The binder covers a largely helical surface of FliSB, a flagellar secretion chaperone from Pseudomonas aeruginosa. Leucine, isoleucine and valine side chains form a nonpolar patch there, with acidic and basic residues alongside.

Target sequence: MYAMKAMKQYQQVSIEAQVSDANPHRLIQLLMQGGLERLAQARGAMEREQIPEKGILIGKAIGIIGGLREALDSERGGELAGNLDRLYEYMIARLVEANTSNDTSLLDEVSALLLEVKSGWDGISH

Starting design, a 63-residue minibinder: MTFRELIEALESEYPNAGELSIEEVRAFFHRMREEKPEEMKDFDEDDVIIFYLLVMAHAYLSQ

This is the structural model for those sequences.
């Protein structure tokens, strides 16, 4: 087996260990990272005019952000959860517009917003 | 097919989807790719982890 194949198998096992038994805080961290990754890939696809690929990647990012919305506990989160829900709704609407307009600045806007949310999430004691 | 639709399909078959291991979720994902290849064509192997995380987050926060 070539060293490159062994390294890829090691990376796969490490990722699976990270997600197994992850607490709720870690699950949300990993989802936010996954969203940022799809947005970065969508930006690259858009720049290269790979329109079908770009649409697929934006759709995946929308699905991830939708999942983050559904994971909000509005009864216990109060005003903060309501503000975050509205922010996620805005981000989804901007991604829909980015997809129809092929405007990379809209992808950059959503990526920056999601990164800010993730930074705040990462800083919460758990 | 969207992540939401795939989650709905999993939960229809496994009402306690939050109790599934990542291996069981991966097996379901691959079976769906075999049974509905056209609908699953846009998903790749990296999406299995995202799908698992969405299932766990939804199930965990529903408690």
């Amino acid at each position: 087996m070539y060293a490159m194949k062994a390294m890829k198998q090691y990376q796969q096992v490490s990722i699976e260990a990270q997600v197994s038994d992850a607490n709720p805080h870690r699950l949300i961290q990993l989802l936010m990272q996954g969203g940022l990754e799809r947005l970065a890939q969508a930006r690259g696809a858009m720049e290269r005019e790979q329109i079908p690929e770009k649409g697929i990647l934006i759709g995946k990012a929308i699905g991830i952000i939708g999942g983050l919305r559904e994971a909000l506990d509005s009864e216990r989160g109060g005003e903060l959860a309501g503000n975050l829900d509205r922010l996620y709704e805005y981000m989804i609407a901007r991604l829909v517009e980015a997809n129809t307009s092929n405007d990379t600045s809209l992808l950059d806007e959503v990526s920056a917003l999601l990164l800010e949310v993730k930074s705040g999430w990462d800083g919460i004691s758990h | 097919m969207t992540f939401r639709e795939l989650i709905e399909a999993l939960e229809s078959e496994y009402p306690n989807a939050g109790e599934l291991s990542i291996e069981e979720v991966r097996a379901f994902f691959h079976r769906m790719r075999e049974e509905k290849p056209e609908e699953m064509k846009d998903f790749d192997e990296d999406d299995v982890i995202i799908f698992y995380l969405l299932v766990m987050a939804h199930a965990y926060l529903s408690q």

The binder's third helix makes most of the contacts, lying against target Val19, Pro24, Leu27, Leu30, Leu31, Ile64 and Ala71. Salt bridges link the binder to target Glu16, Arg38, Lys60 and Glu70. Every structure and effect described here is computed, and none rests on a binding measurement.

## Mutant 1: L10I, D46E, M56K

In the starting design, binder Leu10 has no lasting contact with the target, Asp46 forms a backbone hydrogen bond with target Arg38, and Met56 rests on target Leu27. Together, L10I, D46E and M56K are computed to be unfavorable and are dropped.

Glu46 only grazes target Arg38 and Gln41, Lys56 stays against target Leu27, and binder Arg4 loses its salt bridge to target Glu70. The lost polar contacts or the new charge beside a leucine could be responsible, but their effects cannot be separated.

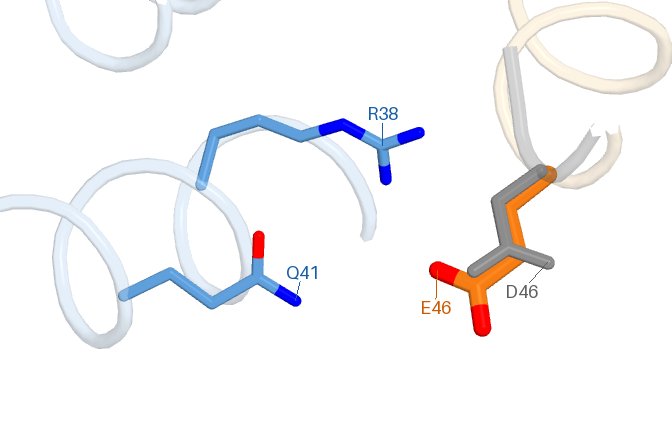
D46E near target Arg38 and Gln41, with the old side chain in gray, the new one in orange and target residues in blue. These views use one predicted model apiece and draw its polar contacts as dashes; some don't hold up in repeat predictions, and the text doesn't count them.

## Mutant 2: H58N

Binder His58, on the third helix, makes only marginal contact with target Glu70. H58N is predicted to be tolerated but brings no gain and is not kept. Asn58 is just as loosely engaged with that glutamate, suggesting that neither polar side chain contributes much.

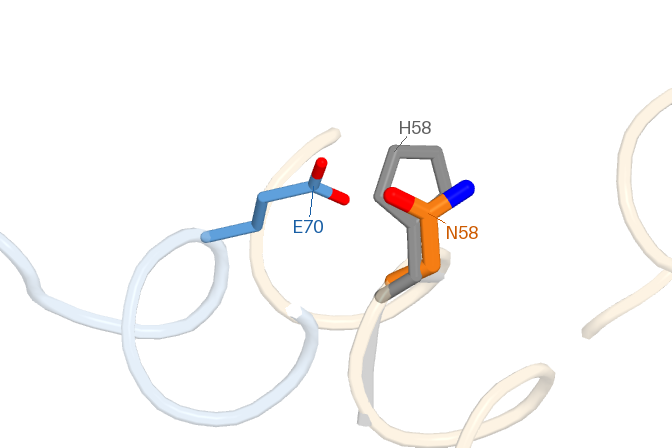
H58N beside target Glu70.

## Mutant 3: D47W

Binder Asp47 forms salt bridges with target Arg38 and Lys60 and also lies against the lysine. D47W is predicted to be severely damaging, so the aspartate stays. The mutant cannot be placed reliably on the target. A bulky, neutral indole probably fits poorly where a small carboxylate pairs with basic side chains.

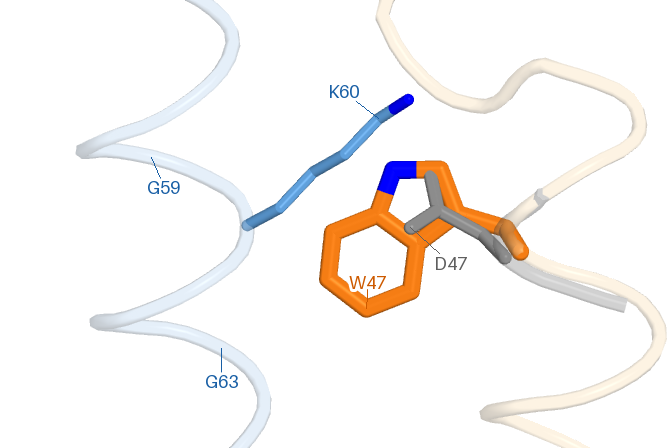
D47W near target Gly59, Lys60 and Gly63, with the old binder overlaid on the new pose.

## Mutant 4: I50W

I50W enlarges a third-helix residue that sits against target Arg38 and Ile64. The mutation is computed to be strongly unfavorable and is discarded.

Trp50 keeps those partners and reaches target Ile15 and Gly34, but target Arg38 loses its hydrogen bond with binder Asp46 and its salt bridge with binder Asp47. The large ring appears to add packing at the expense of the neighboring polar network.

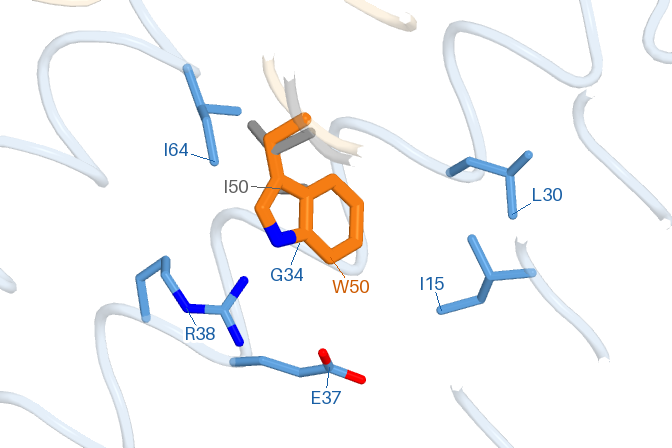
I50W among target Ile15, Gly34, Arg38 and Ile64.

## Mutant 5: L54F

Binder Leu54 meets target Leu31 in the nonpolar patch. L54F is predicted to be highly damaging, and leucine is retained. No dependable binding arrangement emerges. Both side chains are hydrophobic, so the likely difficulty is the size and rigid, flat shape of the ring.

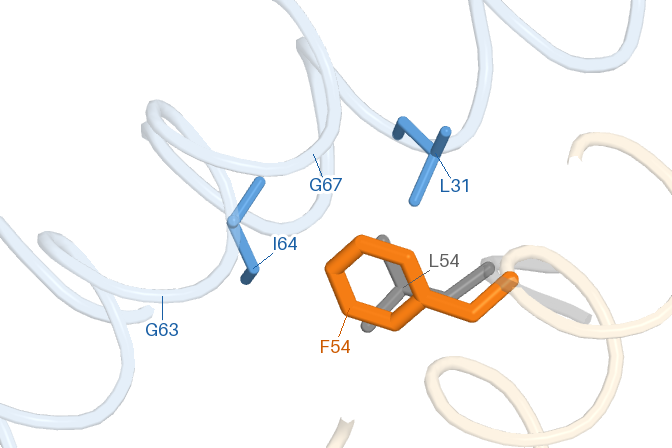
L54F with target Leu31, Gly63, Ile64 and Gly67.

## Mutant 6: R26K

On the binder's second helix, Arg26 forms a salt bridge with target Glu16. R26K is computed to be slightly favorable, and this mutant becomes the best design so far.

Lys26 preserves the bridge and also lies against the glutamate, while binder Leu53 gains contact with target Leu27. Lysine may offer the same charge with a somewhat closer fit.

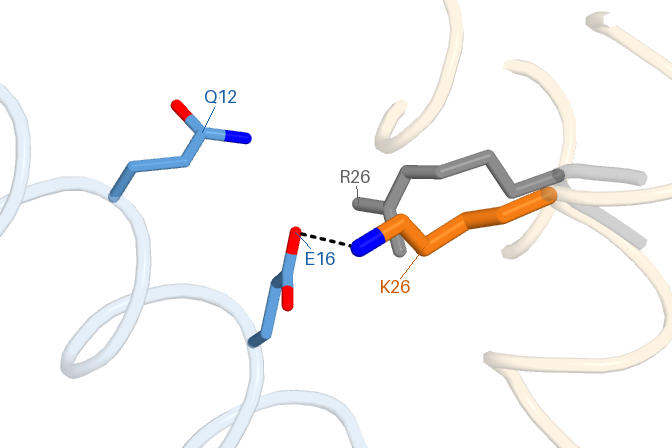
R26K near target Gln12 and Glu16.

## Mutant 7: I22L

Binder Ile22, also on the second helix, touches target Glu16. With Lys26 in place, I22L is predicted to be neutral and is not adopted. Leu22 extends to target Val19, while binder Lys26 loses its packing against target Glu16. These small shifts may offset one another.

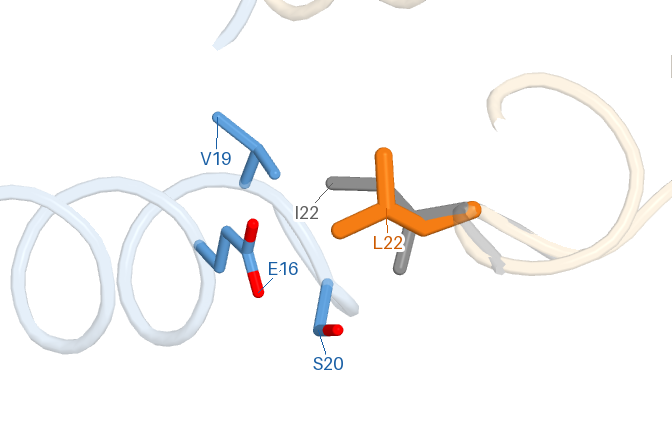
I22L with target Glu16, Val19 and Ser20.

## Mutant 8: K26Y, D42Q, Y52N

Binder Lys26 pairs with target Glu16, and Tyr52 covers target Val19. Asp42, in a binder loop, contacts target Ile56 and makes a backbone hydrogen bond with target Lys60. Combining K26Y, D42Q and Y52N is computed to be very unfavorable, and none is kept.

The binder's position becomes uncertain. Removing a charge pair and an aromatic contact at once is a plausible cause, although no single mutation can be blamed.

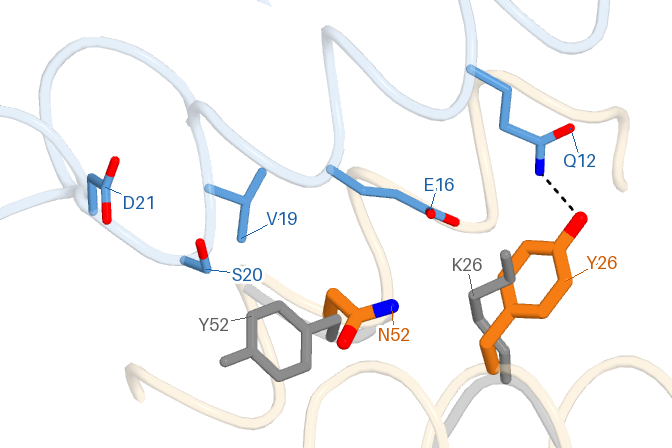
K26Y and Y52N near target Gln12, Glu16, Val19 and Ser20.

## Mutant 9: R4K

Arg4, on the binder's first helix, forms a salt bridge with target Glu70. R4K is predicted to be tolerated, leaving the best design so far unchanged.

Lys4 scarcely reaches the glutamate. Elsewhere, binder Glu45 gains a backbone hydrogen bond with target Gln12, and binder Asp46 a salt bridge with target Lys8. Either these compensate or the original bridge matters little.

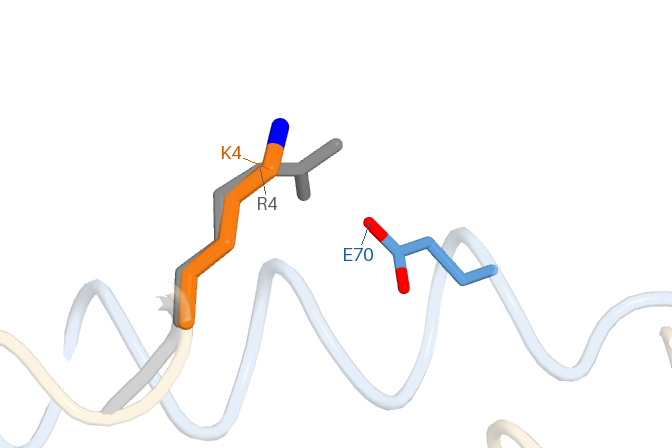
R4K beside target Glu70.

## Mutant 10: R4K, I22L, A57L

Binder Arg4 pairs with target Glu70, Ile22 touches target Glu16, and Ala57 on the third helix only brushes target Leu27, Leu31 and Ala71. The combination of R4K, I22L and A57L is predicted to be advantageous, and all three join R26K in the best design so far.

Leu57 nestles against target Ile28, Leu31 and Ala71. Lys4 holds the salt bridge this time, Leu22 keeps its contact, and binder Asp44 gains a bridge to target Lys60. Since R4K and I22L are each neutral alone, better filling of the nonpolar space at position 57 is a reasonable inference, though A57L is not tested separately and the mutations may act together.

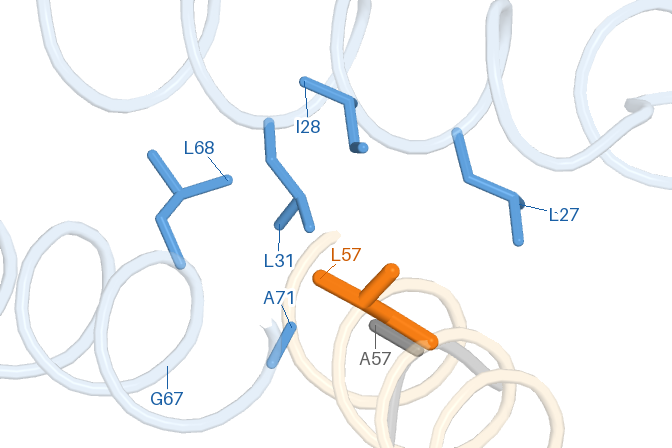
A57L among target Leu27, Ile28, Leu31 and Ala71.

## Mutant 11: D42I, D44V, D47Y

Binder Asp42, Asp44 and Asp47 all engage target Lys60, the first through a backbone hydrogen bond and the others through salt bridges. Asp47 also pairs with target Arg38. Introducing D42I, D44V and D47Y is predicted to be severely damaging, so the aspartates remain.

The modelled complex is too uncertain to assign contacts. Stripping negative charge from opposite a basic surface is the likely cause, in line with D47W, but each mutation's share is unknown.

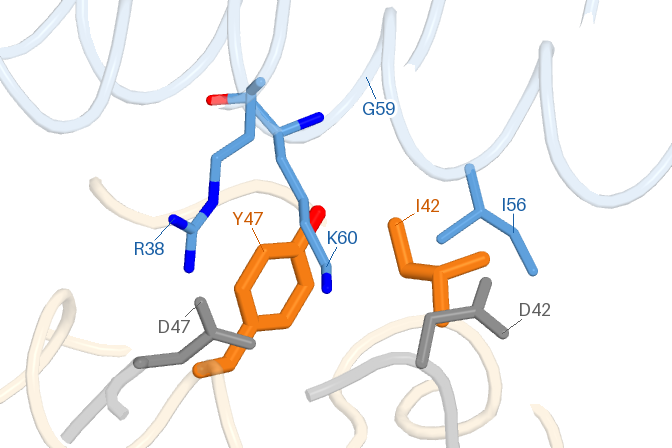
D47Y and D42I near target Arg38, Ile56 and Lys60.

## Mutant 12: Y52W, L53F, Y60F

Along the binder's third helix, Tyr52 contacts target Val19, Leu53 sits among target Val19, Leu27, Leu30 and Leu31, and Tyr60 lies on target Pro24. The set Y52W, L53F and Y60F is computed to be strongly unfavorable and is rejected.

Trp52 adds target Glu16, Phe53 trades target Leu27 for Ile15, and Phe60 stays on the proline. Binder Lys4, Asp44 and Asp46 lose their polar links to the target. The larger rings may shift the binder, although loss of the Tyr60 hydroxyl could also contribute.

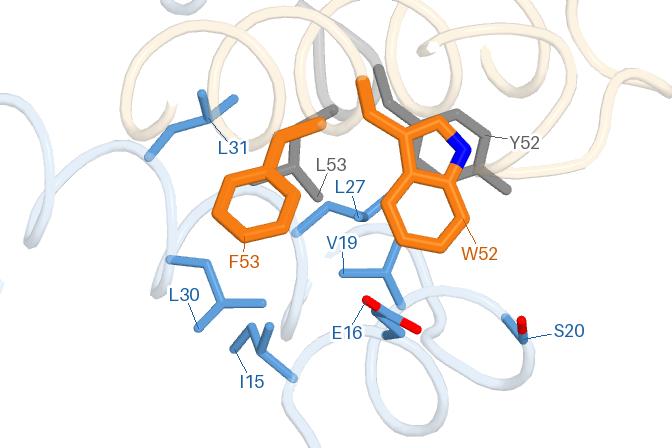
L53F and Y52W with target Ile15, Glu16, Val19, Leu27, Leu30 and Leu31.

## Mutant 13: F43L

The binder loop residue Phe43 makes glancing contact with target Lys60. F43L is predicted to be tolerated, without a benefit that would carry it forward. Leu43 is similarly peripheral, so the interface seems not to need the ring.

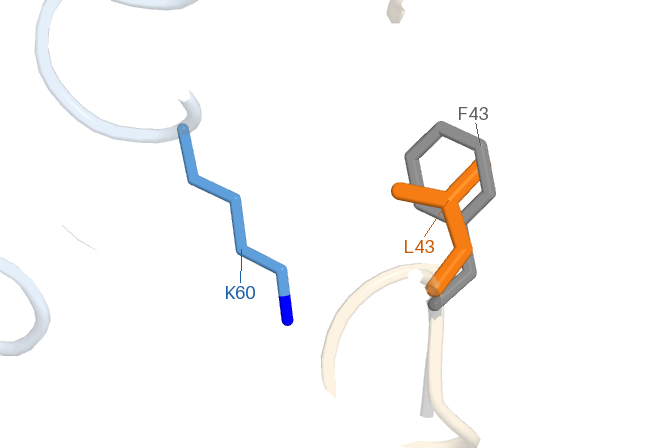
F43L beside target Lys60.

## Mutant 14: D42M

D42M alters the loop residue that rests on target Ile56 and shares a backbone hydrogen bond with target Lys60. Its effect is computed to be neutral, and the aspartate stays.

Met42 preserves both interactions, which suggests that neither requires a carboxylate. Binder Lys26 and Asp44 lose their salt bridges, perhaps balanced by added packing from binder Tyr52, Tyr60 and Leu61.

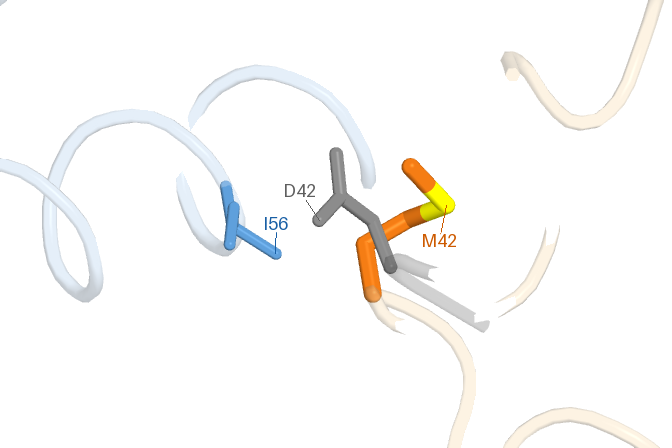
D42M beside target Ile56.

## Mutant 15: E45D

Binder Glu45, early in the third helix, has no persistent partner on the target. Shortening it with E45D is predicted to be tolerated, and the best design so far stands. Asp45 likewise lacks a partner and carries the same charge, which probably explains the result.

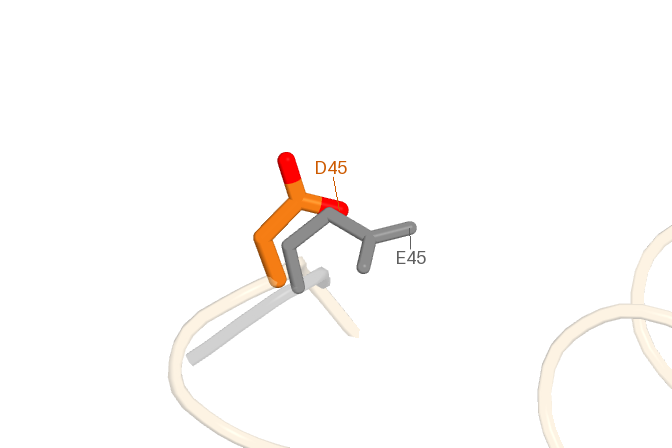
E45D, with no target residue near enough to be drawn.

## Mutant 16: I49N, Y52M, Y60I

Binder Ile49, Tyr52 and Tyr60 lie against target Ile15, Val19 and Pro24, respectively. Jointly, I49N, Y52M and Y60I are predicted to be highly damaging and are set aside.

Asn49 still meets target Ile15, now with a polar side chain, while Met52 and Ile60 only skim the surface. Binder Met56 also loses contact with target Leu27. Poorer nonpolar coverage along the helix is a likely explanation for the combined effect.

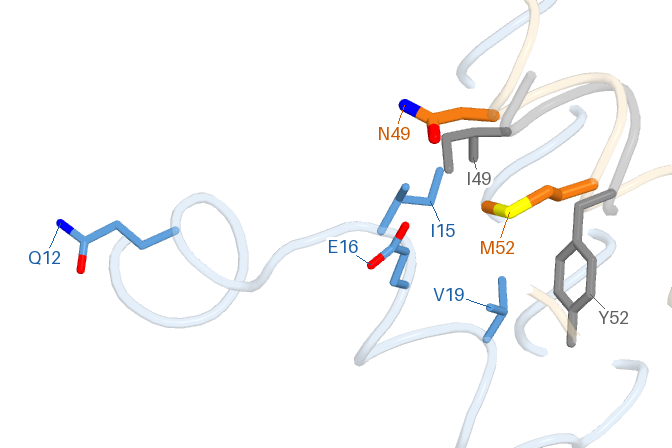
I49N and Y52M near target Gln12, Ile15, Glu16 and Val19.

## Mutant 17: L61I

Near the binder's C-terminus, Leu61 contacts target Ala71 and forms a backbone hydrogen bond with target Ser74. L61I is computed to be slightly favorable and is kept. Ile61 retains the alanine contact but loses the hydrogen bond, so the contacts do not explain the small gain.

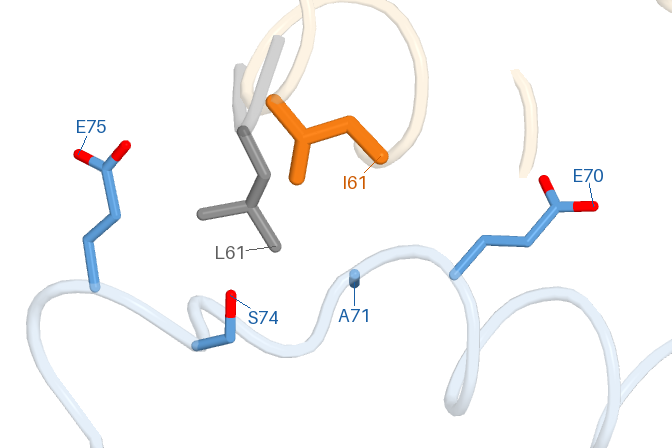
L61I with target Glu70, Ala71, Ser74 and Glu75.

## The resulting design and its interface

The best design overall carries R4K, I22L, R26K, A57L and L61I. It is computed to be far more favorable than the starting design, and its interface is modelled with confidence.

Final sequence: MTFKELIEALESEYPNAGELSLEEVKAFFHRMREEKPEEMKDFDEDDVIIFYLLVMLHAYISQ

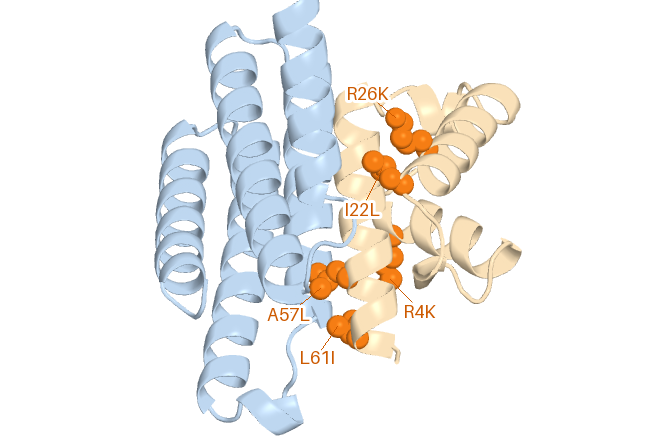
The final complex, with the target in pale blue, the binder in pale orange and side chains that differ from the start as orange spheres.

The predictions favor a helix that presents medium-sized aliphatic side chains to the nonpolar patch of FliSB. Binder Ile50, Leu53, Leu54 and Leu57 form this core, with the leucines converging on target Leu31. Around it, binder Ile49, Met56 and Ile61 extend the nonpolar contact, and Tyr52 and Tyr60 cover target Val19 and Pro24. The evidence at positions 49, 52, 53, 56, 57 and 60 comes only from combined mutations.

The favored charges complement the target: aspartate at binder position 47 faces target Arg38 and Lys60, and lysine at 26 faces target Glu16. Binder positions 4, 22, 42, 43, 45 and 58 tolerate the single substitutions tried. The predictions argue against bulky aromatic residues at binder positions 47, 50 and 54, against removing the acidic cluster opposite target Lys60 and, more tentatively, against enlarging Tyr52 and Leu53 together or putting polar side chains on the nonpolar face.